Swapping side chains on a helical minibinder against a Pelagomonadales kinase

The starting design was a 67-residue helical minibinder, modelled against a non-specific serine/threonine protein kinase from Pelagomonadales. The structures and every effect on binding described here came from computer prediction, and none was measured.

Target sequence: MASLVAAPSPSPDEPSPVQPGWELLSQGAEARVYGCTVFGLPAVAKHRFRKTYRHPEIDSKLRKERTLAEARCLAKCAELGIRAPAVLVADTARHALYLERVAGLTGKAYVDEHRWKRPARVADMLRRFGEAVAVLHDAGLTHGDLTTSNVICEAAADGGLESLALIDFGLGSLSSTPEDKAVDLYVLERALISTHRDADEMWDAVRDAYREKSADPAPTLTRLDAVRARGRKRECFG

Starting design: MSEEFKKIFKKLEKKYEEISGEEDIELINEINKVLKDNPDLSEEERRALFILQGKALYRFLEFLEKQ

The two are predicted to dock like this:
């Protein structure tokens, strides 16, 4: 069993943590995510693979730092009662983070399934999403990649929503200014626009829930206006 | 929650209160063993273990950052 934290391991041919039978679930620029089993529980292994264009020691240090930063964010969520995957094992030597596998529809899939026949379920999910982000921000934590694909809707017995889990804190941060929080919300707004037809109504629902739930929403929401203005400037004038 | 679980959980909570940073990895491993050995835990019981584990992990990671 790999320890939660291990001593720096050497490169360039570091051992892969990947085991036979792991199912590749997704792959991004920095990491591959696999379905696996840990302690007899369904789990996810997030492996930050080597970047050959970097010096091996610098690459290993950066990957270790990102792995620990993600673990710290997830551990903080657990401490605060914010629903997110539990960290089962953090193997910094092999750059693998083993997480609870949260069962359920992504928020995107949940919207697609319910928007026509059960719009109140979508409204409830969006309200809870905004509330979760508010709780996150009040604790000084930002997610960095808020999208409806990065929430998991855990189903209640009646098919409604038991809970909403935030996943993929790979860009998360524990030291958040109003600017950082505003960027977090801007990312979500832009993700809604790119993903969903009813994005304006969905954003309004999330923003209103955020405003109501947050202990001090005004600095963040005011800053969001400035963040939007910089986004438009880049698109129009460079 | 079952009475058997409550006894186990109280012992784990007491251990959390008695140890500090470096030793938190041992508590995390003990919690993982309880999870492995008790696949029939309710969602409420499992959640309680995950929360305690998260507290220990956060404290452990803060300890490591100071090194």
């Amino acid at each position: 069993m790999a320890s939660l934290v291990a001593a720096p391991s050497p490169s360039p041919d570091e051992p892969s943590p990947v085991q036979p039978g792991w199912e590749l679930l997704s792959q991004g620029a920095e990491a591959r995510v696999y379905g696996c089993t840990v302690f007899g529980l369904p789990a996810v292994a997030k492996h930050r693979f080597r970047k050959t264009y970097r010096h091996p020691e610098i690459d290993s240090k950066l990957r270790k730092e990102r792995t620990l930063a993600e673990a710290r964010c997830l551990a903080k969520c657990a401490e605060l009662g914010i629903r997110a995957p539990a960290v089962l094992v953090a193997d910094t030597a092999r750059h693998a983070l083993y997480l609870e596998r949260v069962a359920g529809l992504t928020g995107k899939a949940y919207v697609d399934e319910h928007r026509w026949k059960r719009p109140a379920r979508v409204a409830d999910m969006l309200r809870r999403f905004g509330e979760a982000v508010a709780v996150l921000h009040d604790a000084g934590l930002t997610h960095g990649d808020l999208t409806t694909s990065n929430v998991i809707c855990e189903a209640a017995a009646d098919g409604g929503l038991e809970s909403l889990a935030l996943i993929d804190f790979g860009l998360g941060s524990l030291s958040s200014t109003p600017e950082d929080k505003a960027v977090d919300l801007y990312v979500l707004e832009r993700a809604l626009i790119s993903t969903h037809r009813d994005a304006d109504e969905m954003w309004d629902a999330v923003r209103d829930a955020y405003r109501e739930k947050s202990a001090d929403p005004a600095p963040t929401l005011t800053r969001l206006d400035a963040v939007r203005a910089r986004g438009r400037k880049r698109e129009c004038f460079g | 929650m079952s009475e058997e679980f409550k006894k186990i959980f109280k012992k784990l909570e007491k251990k959390y209160e008695e140890i500090s940073g470096e030793e938190d990895i041992e508590l995390i491993n003990e919690i993982n063993k309880v999870l492995k050995d008790n696949p029939d835990l309710s969602e409420e019981e499992r959640r309680a273990l995950f929360i305690l584990q998260g507290k220990a992990l956060y404290r452990f990671l803060e300890f490591l950052e100071k090194q």

The binder's third helix made most of the contacts. Its Leu57, Tyr58 and Leu61 lay along a target helix bearing Ala71, Arg72, Ala75 and Lys76, while its Phe50 rested against the target's Ala86, Leu88 and Glu100. Binder Glu62 and Glu65 formed salt bridges with target Arg72, and binder Arg47 formed one with target Glu100. From the second helix, Asn32 and Leu35 reached the target's Phe39 and Leu41, respectively.

Each variant was built on the best design so far, called the working design here, and compared with it. Swaps always refer to binder positions.

1. Tyr58→Trp left predicted affinity about where it was. The tyrosine had lain against the target's Arg72, Ala75 and Lys76, and the larger indole kept those neighbours while extending to Glu79 and Leu174. Elsewhere, binder Arg47 lost its contact with target Arg83. The site evidently had room for a bigger ring, but the wider reach brought no net gain, and the swap was not kept.

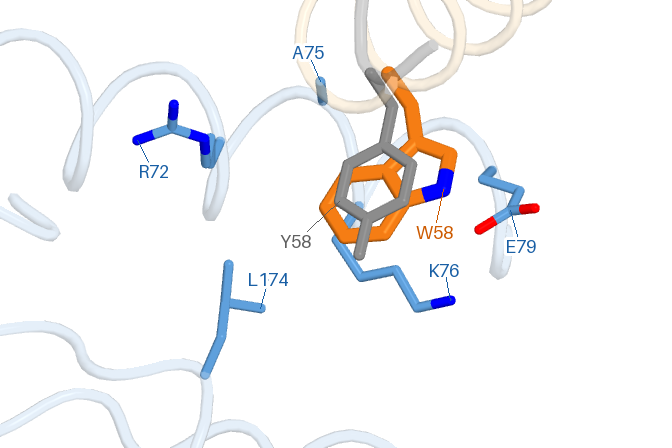
Tyr58→Trp beside target Arg72, Ala75, Lys76, Glu79 and Leu174, with the old side chain in gray, the new one in orange and target residues in blue. In every panel, a dashed line is a polar contact in that particular model; a bond that most other predictions lack is treated as absent in the text.

2. Lys36→Glu/Gln53→His scored about level with the working design. Both original residues had only grazed the target. Glu36 now settled against target Phe39, and His53 made a hydrogen bond to the backbone of target Val87. New polar contacts often do little more than repay the cost of shedding water, which may have been the case here. Neither swap was carried forward.

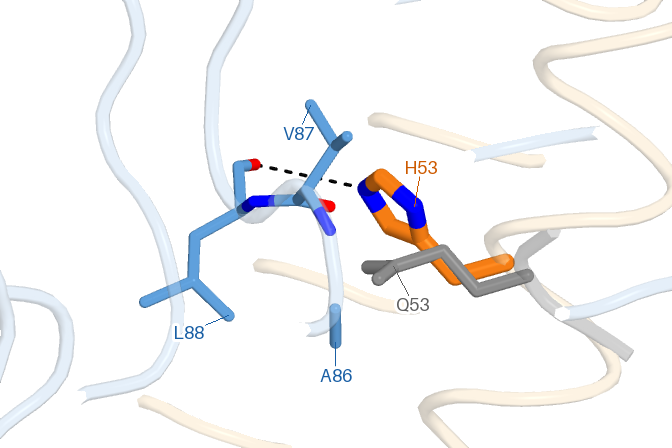
Gln53→His with target Ala86, Val87 and Leu88.

3. Lys36→Asn/Glu62→Met was inferior by the score. Asn36 gained contact with target Phe39 and a hydrogen bond to the backbone of Gly40. Met62, however, could not replace the glutamate's salt bridge to target Arg72 and hardly reached that residue. The lost charge pair seemed the likelier cause, although the two swaps were not tested apart. Both were dropped.

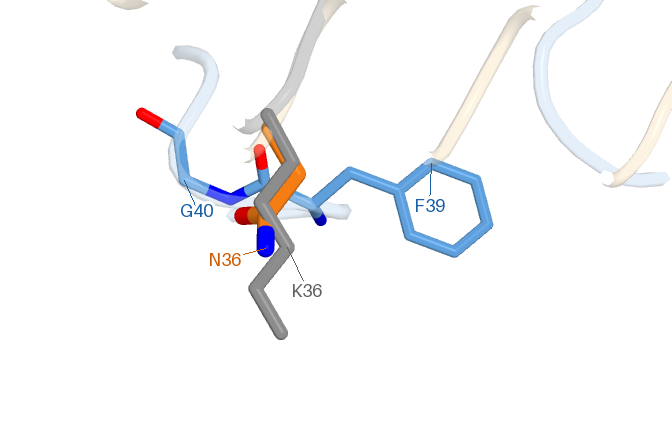
Lys36→Asn next to target Phe39 and Gly40.

4. With Leu57→Tyr/Tyr58→Trp, predicted affinity fell sharply, and the binder could no longer be placed reliably on the target. Trp58 alone had been harmless in variant 1, which pointed to Tyr57 or to the pairing of the two. Leu57 had fitted against the target's Ala75 and Val87, a small nonpolar surface where a long ring tipped with a hydroxyl plausibly had no room. The pair was discarded.

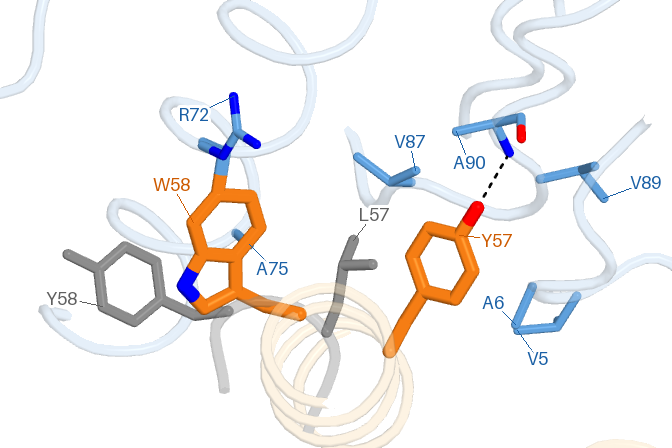
Leu57→Tyr/Tyr58→Trp, with target residues including Arg72, Ala75, Val87 and Val89.

5. Arg47→Tyr was predicted to diminish binding severely, leaving no dependable model of the complex. The arginine had sat close to the target's Arg83, a like charge, but had also made side-chain contact with it and formed a salt bridge with target Glu100. Tyrosine removed the possible repulsion along with the attraction. The result suggested that the positive charge, or the flexible chain carrying it, was worth more than the awkward neighbour cost. Arg47 stayed.

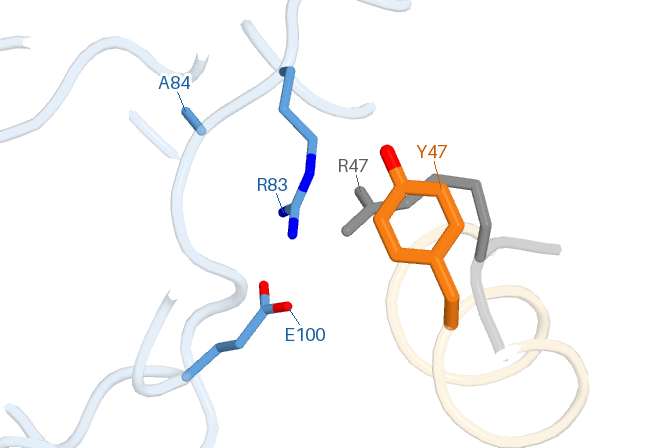
Arg47→Tyr near target Arg83, Ala84 and Glu100.

6. Asn32→Tyr was far inferior by the score. The asparagine had rested against target Phe39, and an aromatic partner might have seemed a natural match, yet the variant found no convincing position on the target. With no new contacts to inspect, the cause remained uncertain: the rigid ring may have been too bulky, or the amide may have mattered in itself. The swap was rejected.

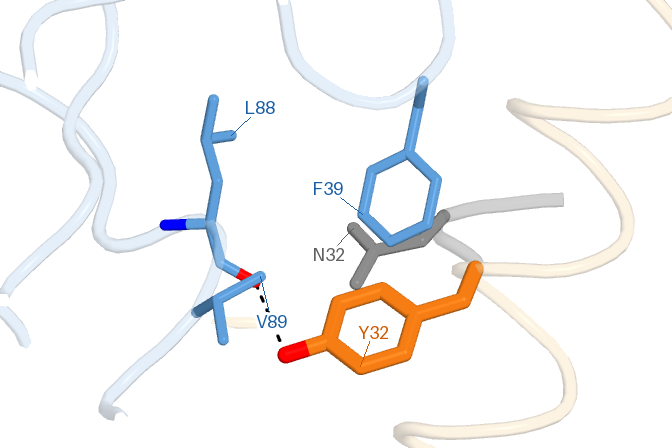
Asn32→Tyr beside target Phe39, Leu88 and Val89.

7. Glu65→Tyr lowered predicted affinity. The glutamate had formed a salt bridge with target Arg72, whereas the tyrosine lay against Arg72 and Leu68 without offering a charge. Added surface contact apparently did not make up for removing an acid from beside the arginine, an echo of variant 3. The working design kept its glutamate.

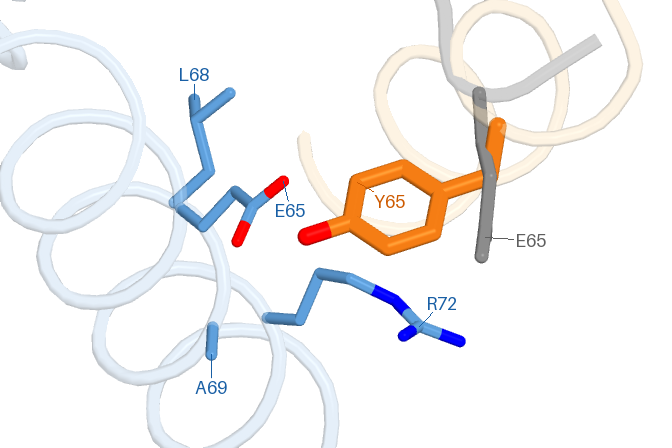
Glu65→Tyr with target Leu68, Ala69 and Arg72.

8. Ile28→Asp/Leu61→Tyr brought a steep drop in predicted affinity, and the binder's placement became uncertain. Ile28 had made no consistent contact with the target, but replacing a hydrophobic helix residue with aspartate can unsettle a binder's own fold. Leu61 had lain against target Ala71 and Arg72, where a hydroxyl might have been buried without a partner. Either swap could have been responsible, and neither was retained.

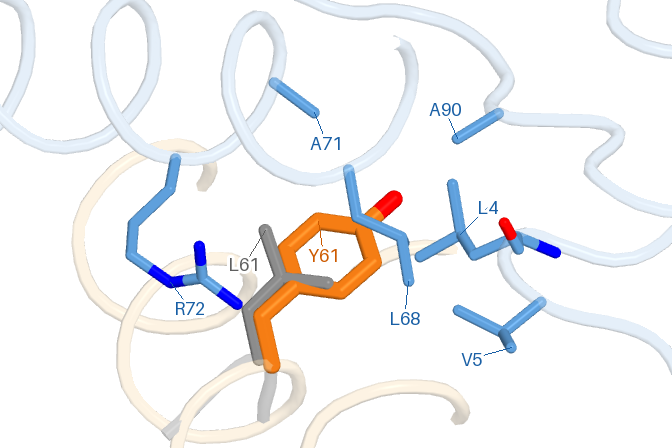
Leu61→Tyr, with the variant overlaid on the earlier design's pose, near target Leu68, Ala71 and Arg72.

9. Tyr58→Asn was predicted to diminish binding. The short amide made a hydrogen bond to target Glu79 but gave up the ring's contacts with Arg72, Ala75 and Lys76. Long arginine and lysine side chains offer a good deal of nonpolar surface for a ring to lie on. Read alongside the neutral tryptophan swap, this suggested that covering that surface mattered more than an exposed hydrogen bond. Asn58 was not adopted.

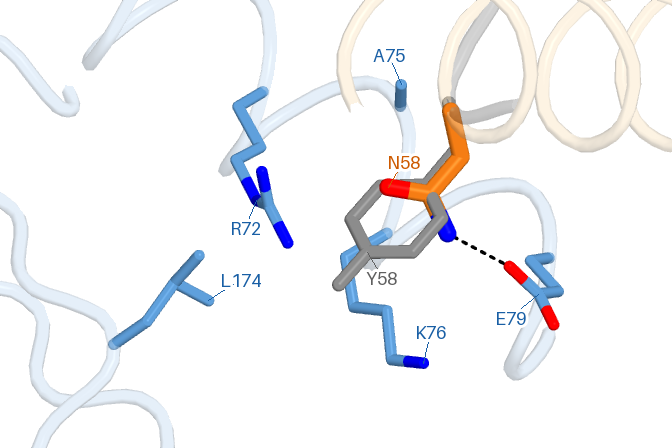
Tyr58→Asn among target Arg72, Ala75, Lys76, Glu79 and Leu174.

10. Asn32→Arg/Leu61→Val came out far inferior by the score, with no trustworthy arrangement of the two chains. Arginine put a long, charged side chain where the amide had met target Phe39. Valine, shorter than leucine and less suited to a helix, may have fallen short of target Ala71 and Arg72. The damage could not be divided between them, and both were abandoned.

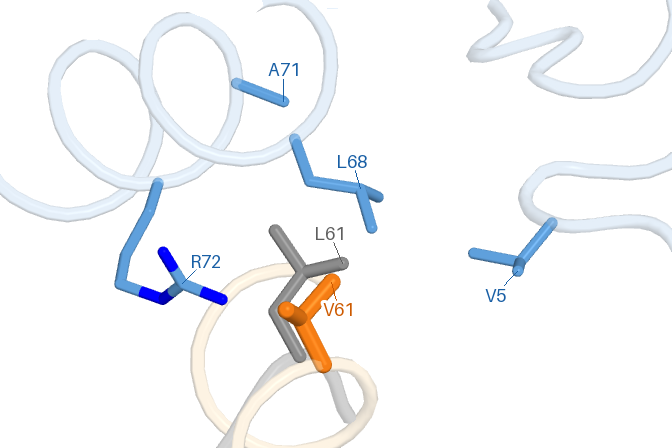
Leu61→Val, with the variant superimposed on the earlier design's pose, near target Val5, Leu68, Ala71 and Arg72.

11. Predicted affinity fell with Phe50→Tyr/Tyr58→Phe/Phe60→Glu. Phe58 kept the same target neighbours as the tyrosine, so its missing hydroxyl had no visible effect on the contacts. Tyr50 still met target Ala86 and Glu100 but lost Leu88, and Glu60 gave up the old ring's contact with target Val5. Poorer nonpolar contact at position 50 was a reasonable suspect, though no swap was isolated. All three were set aside.

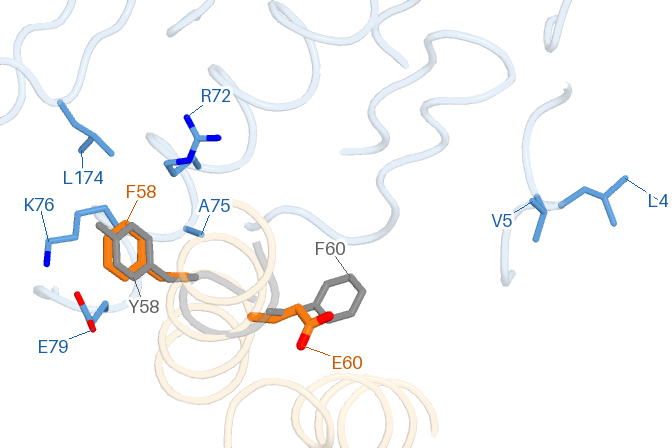
Tyr58→Phe/Phe60→Glu, with target residues including Val5, Arg72, Ala75 and Lys76.

12. Ile25→Val/Phe50→Trp/Leu64→Tyr was predicted to diminish binding greatly, and no credible complex emerged. Ile25 had only brushed target Leu4, while Leu64 had rested on target Val5. Phe50 had sat among the target's Ala86, Leu88 and Glu100, where an indole may have been too wide. This was another loss involving an enlarged residue 50, but again it had company, so the blame stayed uncertain. The working design was unchanged.

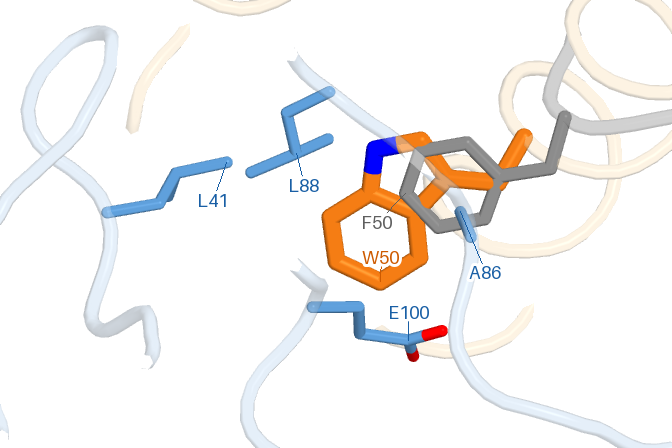
Phe50→Trp amid target Leu41, Ala86, Leu88 and Glu100.

13. Asn32→Ser/Ile51→Leu/Lys55→Gln also sent predicted affinity far down and left the binder without a well-defined position. Serine shortened the side chain facing target Phe39, and glutamine removed a positive charge that had lain against target Glu79. Ile51 had been in only marginal contact with target Ala78. Since tyrosine, arginine and serine at position 32 had all appeared in large losses, that site looked selective, although only tyrosine had been tested alone. None of these swaps was kept.

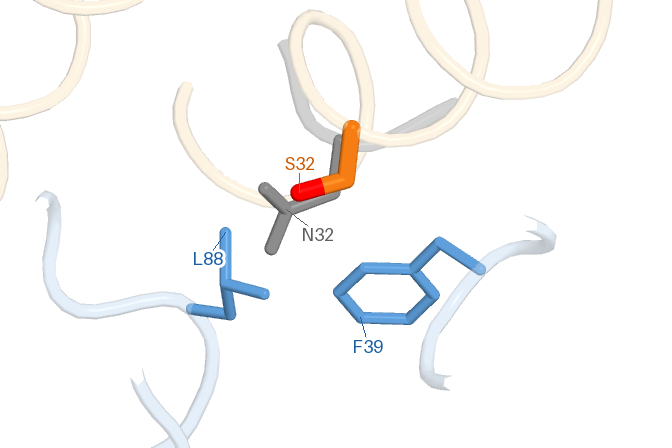
Asn32→Ser facing target Phe39 and Leu88.

14. Phe60→Tyr raised predicted affinity. The phenylalanine had touched target Val5, whereas the tyrosine made no lasting contact with the target, so the contacts did not explain the gain. A more polar ring may simply have suited a partly exposed position. This variant became the working design.

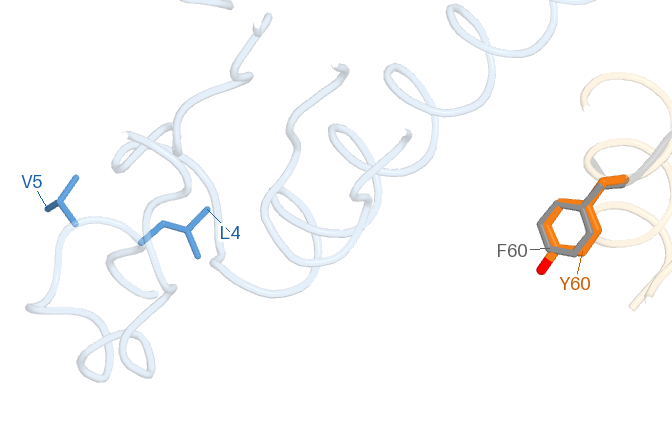
Phe60→Tyr near target Leu4 and Val5.

15. Asn32→Gln/Gln53→Met/Glu65→Asp was superior by the score. In the working design, Asn32 had contacted target Phe39 and hydrogen-bonded to the backbone of Leu88. Glutamine preserved both interactions, consistent with a preference for an amide there. Met53 rested against target Leu88, which Gln53 had only skimmed, making a sensible hydrophobic match. The shorter Asp65 kept the negative charge but only just reached target Arg72, without the salt bridge. Met53 offered the most obvious explanation, but the gain belonged to the set, and all three swaps joined Tyr60 in the working design.

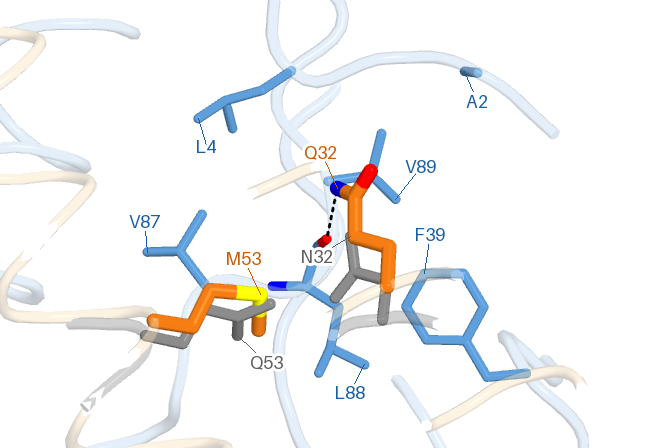
Asn32→Gln/Gln53→Met, with target residues including Phe39, Val87, Leu88 and Val89.

16. Tyr58→Trp/Leu61→Phe was predicted to boost binding. Trp58 again extended the contact with target Arg72, Ala75 and Lys76 out to Glu79 and Leu174. Phe61 kept the leucine's neighbours, Ala71 and Arg72, and added Leu68 and Ala75. Binder Arg47 meanwhile switched its salt bridge from target Glu100 to Glu154. Because Trp58 had been neutral on the starting design, Phe61 or the two rings together probably mattered, though the background had also changed. Position 61 clearly had room for a ring, so size alone was unlikely to explain variant 8. Both swaps were kept.

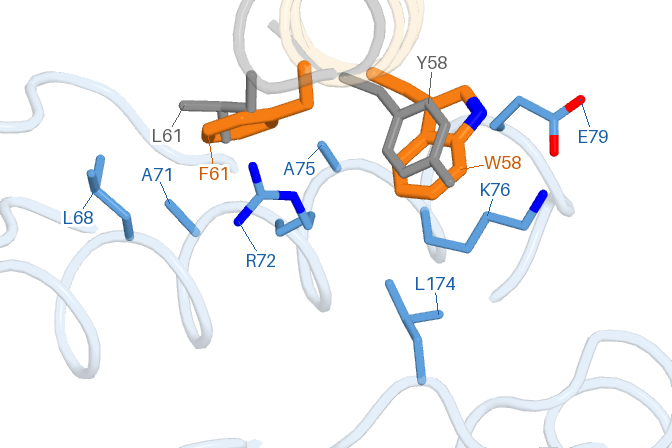
Tyr58→Trp/Leu61→Phe along target Leu68, Ala71, Arg72, Ala75, Lys76, Glu79 and Leu174.

Variant 16 was the best design overall, carrying Asn32→Gln/Gln53→Met/Tyr58→Trp/Phe60→Tyr/Leu61→Phe/Glu65→Asp. It was far superior to the start by the score, and its interface was predicted with confidence. In this model, Asp65 did form a salt bridge with target Arg72.

Final design: MSEEFKKIFKKLEKKYEEISGEEDIELINEIQKVLKDNPDLSEEERRALFILMGKALWRYFEFLDKQ

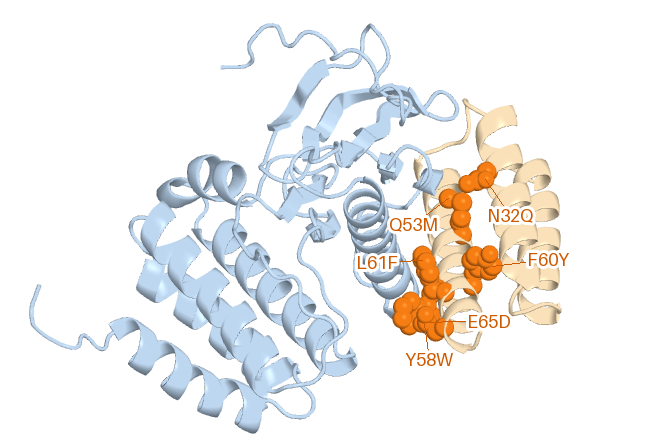
The whole final complex, with the target in pale blue, the binder in pale orange and side chains that differ from the start as orange spheres.

Taken together, the predictions favored broad aromatic cover of the target helix from Leu68 to Glu79, supplied by binder Trp58 and Phe61. The neighbouring patch around target Ala86, Val87 and Leu88 was best served by nonpolar side chains: Phe50, Met53 and Leu57. Around that core, the models favored an amide at binder position 32 for target Phe39 and the Leu88 backbone, Arg47 within reach of target Glu100 or Glu154, and acids at positions 62 and 65 near target Arg72. Tyrosine was preferred at position 60 despite having no steady target contact.

The clearest things to avoid, each predicted to hurt on its own, were tyrosine at 32, 47 or 65 and a small polar residue such as asparagine at 58. Larger rings at 50 or 57, tyrosine or valine at 61, and losing the acid at 62 also looked unfavorable, but those warnings came only from combined swaps.